# Reading a minibinder interface on RNA pyrophosphohydrolase

The target is a bacterial RNA pyrophosphohydrolase, an enzyme that trims phosphates from the 5′ end of RNA. Its binding site is built largely of loops, with a few strand and helix residues. The binder is an 83-residue miniprotein with two helices.

Target sequence: MNNIEIMKNKLKMRRAVGIILIRDDGLVWTGKRKNGPGVRLDEKNLWQMPQGGIDDGEKPLEAAYRELEEETGTKSAKVLFEHESWFEYELPNELIGKVISGFKGQRQKWFLMKFTGNDSEFNLNKHTPEFDEWMWRDLSTMPNLVVDFKRPLYEKLVKEFTAEIRKNITI

Starting binder: QPPPPPRSESARLRLERAALRRRKAELERIARSFSRRSRSGSSGSGRQDRQMAEYMRDAMMDLKDELRRLERMLRAQRRRQSQ

Folding the sequences together gives this model.
């Protein structure tokens, strides 16, 4: 077993949730991540859908509502669909020897939720800010808008959720 | 040598929080270093440094989320102890 594999065996998969929050027309809520202090990075690939970790003893759906509210400011959502599978990704090998979070990747449960409120409810500064901006987008555009190593995850989300979103468009 | 085990759940959580705070500070320094190199822009290594800065920045967001989790657990622990 090489050094990378030995290090991976010591690391965990972080349990998390993700939320596909849809509007009546099937567009999904997306946020643009804040840049780090002191440096402006490339503005491309900074978008994502809400996501965050599951607390010990917390059910995934509870975590989804908590993370949605923490990141977007709204609780006005109705769950439509919980995907059967967990979606996984690992950090790039370049980061394994520099793992800062104690995790080699994430294991995410994804929920489709219907937004039941008004856009005025979105408040990115209600809690510790995660996003600078937000926008409704077609889910199919997201693989080109996320950080490069998350592209395969978002391609799977498009594949696995597009039909379910279409079932729930209310025009 | 491994450190001695924490004496209580609250002590364990505070130790974990301190470790994550140190890791976050370290990641911020590394990300700033890659970002500075990418802007000083001699040829192809600038793109690779930019990509690494983006990776580290994304990992920092997950680390911030873990710190929020620990803060929630510590607040819950204090409430139980005060009742």

Every structure here is modelled, and every effect on binding comes from calculation, not experiment. Each mutant is built on and compared with the template, meaning the best design so far.

## A hydrophobic patch and an acidic edge

We begin with Y55->L in binder helix 2, where the tyrosine lies against target P92, L95, V147 and F149. Predicted affinity decreases relative to the template. Leucine keeps only P92 and F149, so it is probably too small to span the patch.

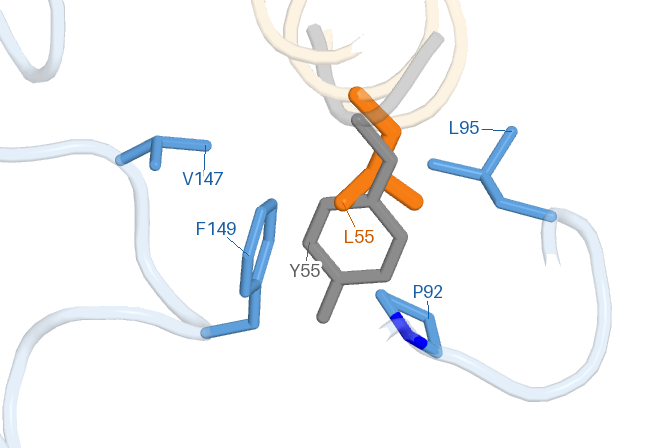
Y55->L near target P92, L95, V147 and F149, with the old side chain gray, the new one orange and target residues blue. Each close-up shows one of several predicted models, with close polar atoms joined by dashes; some don't hold up in repeat predictions, and the text doesn't count them.

Farther along helix 2, R69 rests against target D55. Engineered into the template, R69->F is predicted to loosen binding greatly. The mutant cannot be placed reliably, so there are no new contacts to read. An uncharged ring plausibly suits this acidic loop poorly.

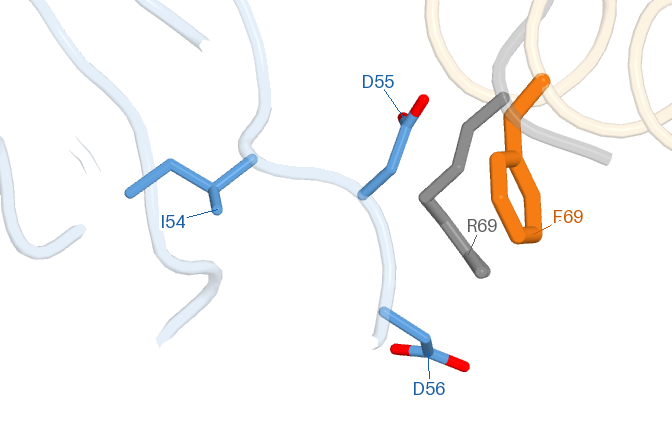
R69->F beside target I54, D55 and D56.

Binder R72 forms salt bridges with target D55 and E70, while lying close to the like-charged target R66. If R72->E is made, binding is likely to be far poorer. Again the model finds no dependable arrangement. Repulsion from D55 and E70 presumably outweighs any attraction to R66.

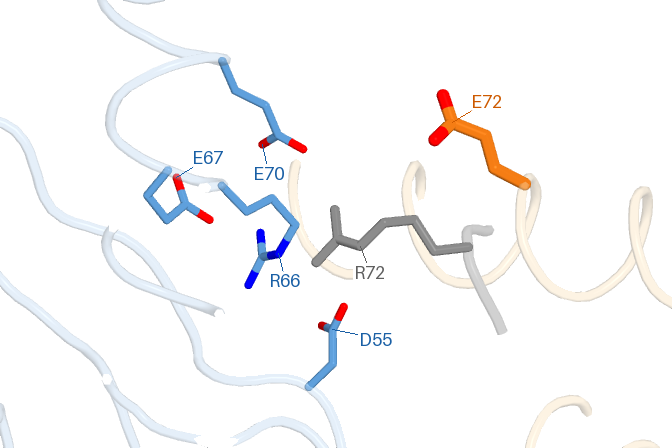
R72->E among target D55, R66, E67 and E70.

## The middle of helix 2

The next mutation is R57->F. The arginine hydrogen-bonds to the backbone of target K34 and leans on N35 and L41. Predicted affinity increases, and this mutant becomes the template. The ring settles against target R33, N35 and G36, while binder S35 gains a hydrogen bond to the backbone of target G38. A flat, neutral side chain may fit this loop better than another positive charge beside R33 and K34.

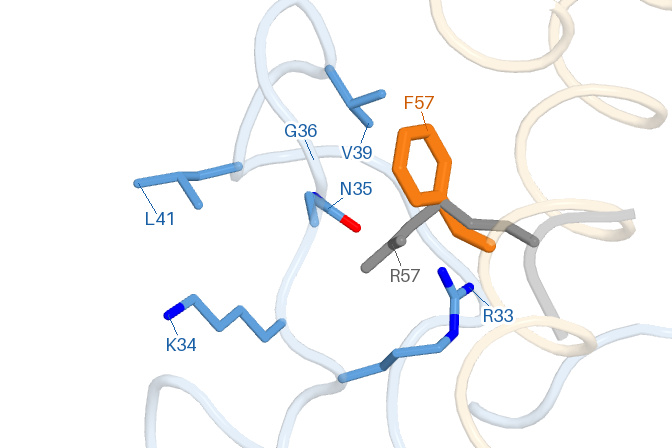
R57->F with target R33, K34, N35, G36, V39 and L41.

Now consider R23->N, Y55->E and D65->S together. R23, in helix 1, hydrogen-bonds to the backbone of target K98. Y55 covers the hydrophobic patch and bonds to target D148, while D65 pairs with target R14 and bonds to the G53 backbone. The combination is predicted to loosen binding sharply. N23 and S65 only graze the target, E55 retains just F149, and binder D62 loses its own salt bridge to R14. Putting charge on a nonpolar patch and weakening the hold on R14 are both plausible causes, but we cannot separate them.

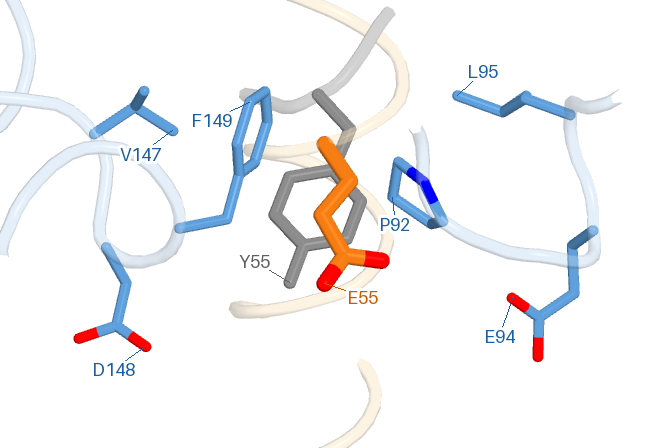
Y55->E facing target P92, E94, L95, V147, D148 and F149.

Binder D58 contacts target R33 and V147 and forms a salt bridge with K150, while binder A59 and L63 both touch target V99. If D58->A, A59->Y and L63->T are made, binding is likely to be poorer. A58 touches F149, and T63 has no lasting partner. Y59 reaches target L91, V99 and F103 and bonds to the backbone of S101 and F103. Added contacts evidently do not guarantee a better prediction, though no single mutation can be blamed.

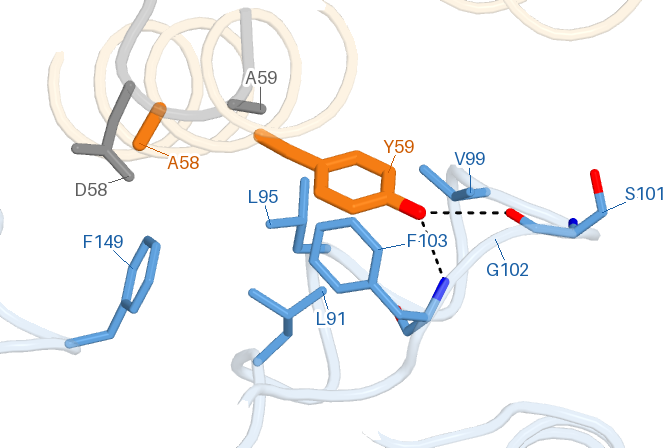
A59->Y and D58->A with target L91, L95, V99, S101, G102, F103 and F149.

The following mutant carries Q51->M and E54->K. The glutamine hydrogen-bonds to target D148, and the glutamate sits near the like-charged target E43. Predicted affinity falls far below the template's. M51 only brushes D148, while K54 lies along target L41 and E43 and bonds to N45. Removing a repulsion looks helpful on paper. The lost D148 bond and small losses elsewhere may contribute, but the contacts do not explain so large a drop.

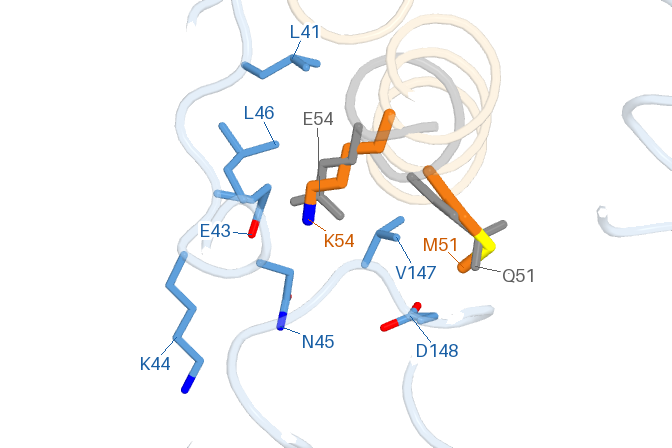
E54->K and Q51->M near target L41, E43, N45, L46 and D148.

Next come D58->T and D62->E. D58 pairs with target K150, while D62 pairs with target R14 and hydrogen-bonds to Q106. In the template, these mutations are predicted to loosen binding. T58 touches only F149. E62 bonds to target Y89 and Q106 but gives up R14, suggesting that an acid's length matters as well as its charge. Either mutation could be responsible.

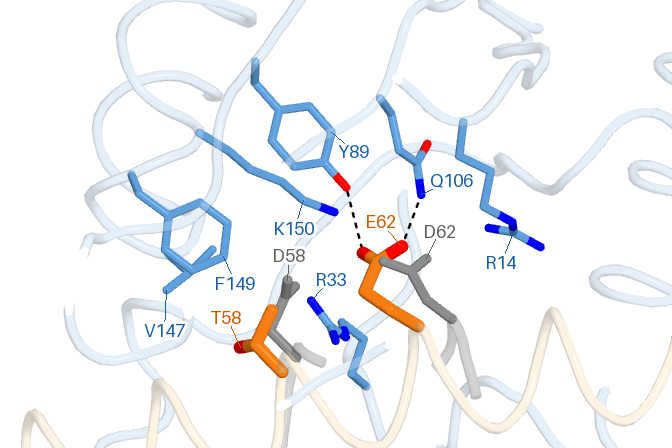
D62->E and D58->T with target R14, R33, Y89, Q106, F149 and K150.

## The flanking loops

Binder A25 has no regular contact with the target, and binder K64 only skims target P129 and E130. If A25->R and K64->R are made, binding is likely to be better, so both pass into the template. R25 stays clear of the target, whereas R64 forms a salt bridge with E130. Arginine's longer reach is the natural explanation, although an indirect effect of R25 remains possible.

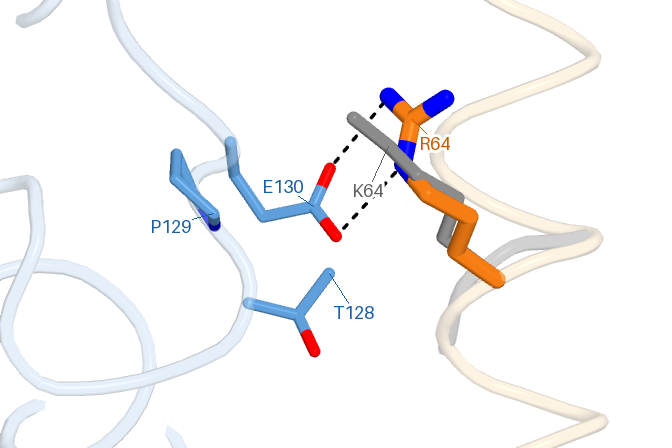
K64->R beside target T128, P129 and E130.

The mutations L27->Q and M52->N replace nonpolar side chains with amides. L27, in helix 1, lightly touches target K98, and M52 rests on target E94. Predicted affinity decreases. Q27 bonds to the backbone of target I100 and N52 touches L95, but binder R23 loses its hold on target K98. Polar groups may be a poor trade beside these partly hydrophobic loops, though the two changes are not tested apart.

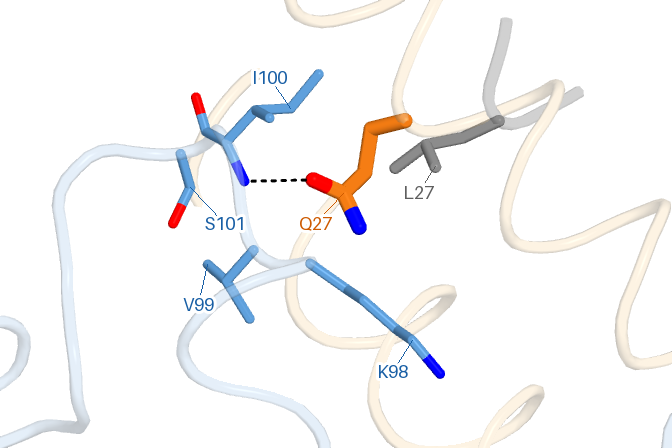
L27->Q near target K98, V99, I100 and S101.

Now take R32->T, E54->H and D58->A. R32, in helix 1, bonds to the backbone of target P37 and contacts V39. E54 lies against the like-charged target E43, and D58 forms salt bridges with target R33 and K150. Together the mutations are predicted to tighten binding, and all three are carried forward.

T32 scarcely reaches V39. H54 hydrogen-bonds to target R33 and D42 and nestles against L41 and L46, and A58 fits against R33, V147 and F149. Histidine plausibly removes a repulsion while serving both polar and nonpolar neighbors. Yet D58->A also appeared in an earlier, weaker mutant, so the credit belongs to the set. Binder Q51 and Y55 lose their bonds to target D148 here, showing that those are dispensable in this setting.

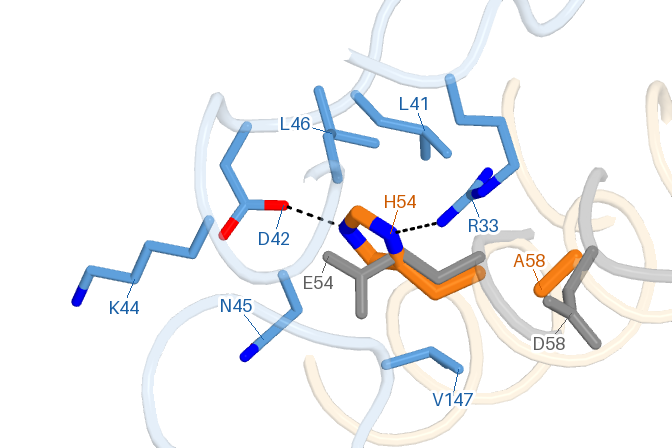
E54->H and D58->A with target R33, L41, D42, N45, L46 and V147.

## Helix 1 and the length of helix 2

We return to R23->N, this time alone. The arginine lies along target K98 and bonds to its backbone. With this mutation, binding is likely to be comparable, and the template keeps R23. N23 bonds to the backbone of both K98 and V99, so a shorter polar side chain can apparently do the job. This suggests that Y55->E, D65->S or both drove the earlier triple mutant's decline, though the template has since changed.

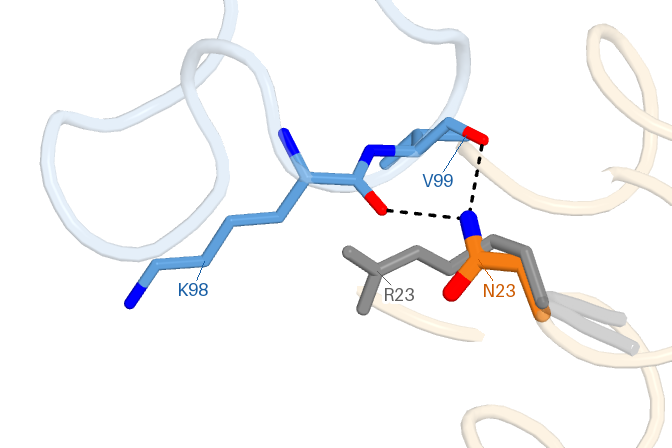
R23->N beside target K98 and V99.

Another mutant combines Q1->G with R69->Q. Q1, at the binder's tip, has no settled target contact. R69 touches target D55 and, in this template, forms a salt bridge with D56. Predicted affinity decreases. G1 remains uninvolved, while Q69 hydrogen-bonds to target R14, D55 and the I54 backbone. These neutral bonds seem not to replace the charge pairing.

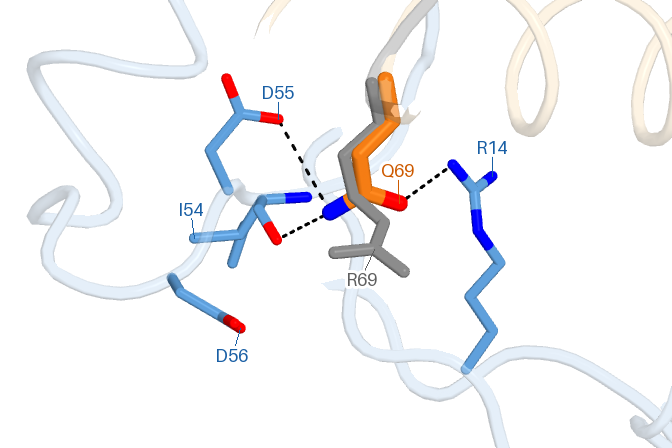
R69->Q with target R14, I54, D55 and D56.

Consider R23->G, T32->H and A58->L. R23 holds the backbone of target K98, T32 grazes target V39, and A58 sits against target R33, V147 and F149. Introduced together, they are predicted to loosen binding severely. No trustworthy complex emerges, so any explanation is tentative. Leucine may crowd the space that alanine fills, and glycine may destabilize helix 1. The histidine's part is unknown.

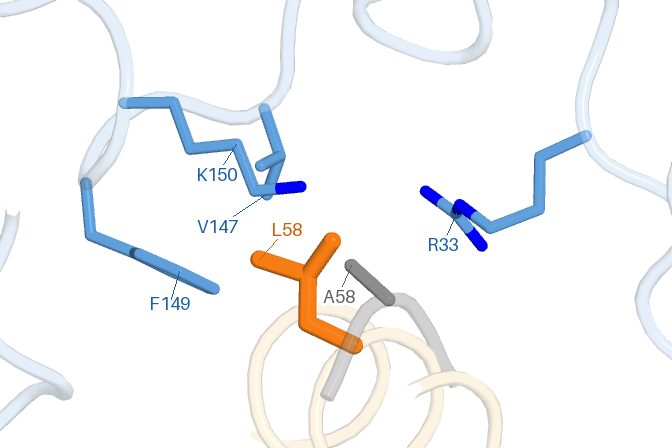
A58->L overlaid on the template's pose, with target R33, V147, F149 and K150.

Here R69->Q is made by itself, removing the arginine that touches target D55 and pairs with D56. Binding is likely to be poorer. Q69 bonds to D55, but the salt bridge is gone, so Q1->G is not needed to explain the earlier decline. Both glutamine and phenylalanine fall short here, consistent with a preference for positive charge.

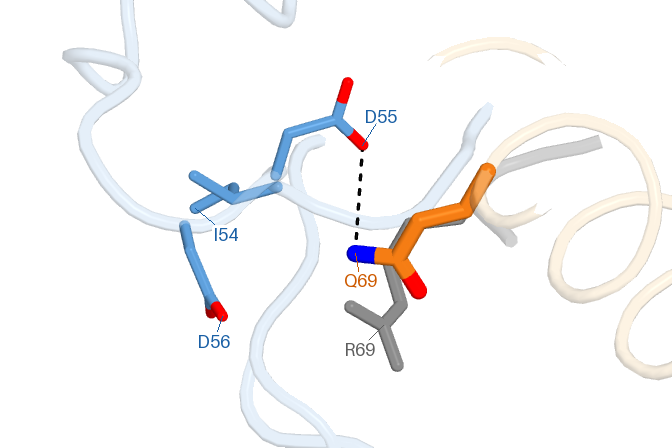
R69->Q beside target I54, D55 and D56.

## What the target wants

The best design overall carries A25->R, R32->T, E54->H, R57->F, D58->A and K64->R. It is predicted to bind far better than the starting design, and its interface is modelled with confidence.

Final binder: QPPPPPRSESARLRLERAALRRRKRELERIATSFSRRSRSGSSGSGRQDRQMAHYMFAAMMDLRDELRRLERMLRAQRRRQSQ

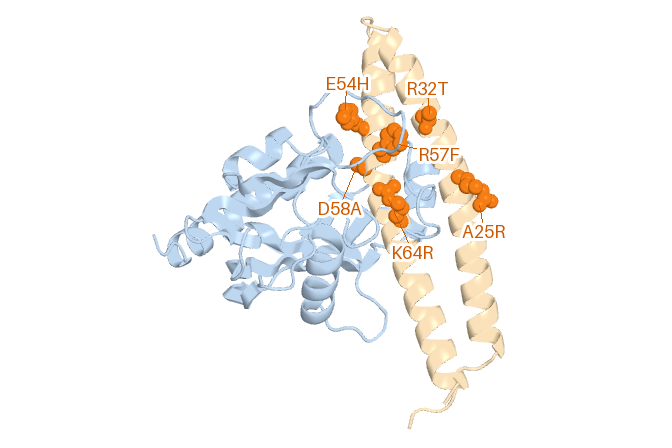
The final complex, with the target pale blue, the binder pale orange and side chains that differ from the start as orange spheres.

Helix 2 carries most of the interface. The predictions favor a large aromatic at binder position 55, over target P92, V147 and F149, and phenylalanine at 57, against the target loop around N35. They also favor arginines at 69 and 72, facing target D55, D56 and E70. Binder R68 adds salt bridges to target E70 and E130, although it is never varied.

Evidence from combined mutations is less certain. It supports arginine at binder position 64 for target E130, and histidine at 54 alongside a small residue at 58. It also supports keeping binder D62 and D65, which in the final model bond to target Q51 and Y89 and to target R14, respectively. Helix 1 accepts either arginine or asparagine at 23, each bonding to the target's backbone.

The predictions argue most clearly against shrinking binder Y55, neutralizing R69 or reversing the charge of R72. More tentatively, they discourage an acid at 55, a bulky side chain at 58 and the loss of the acid at 65.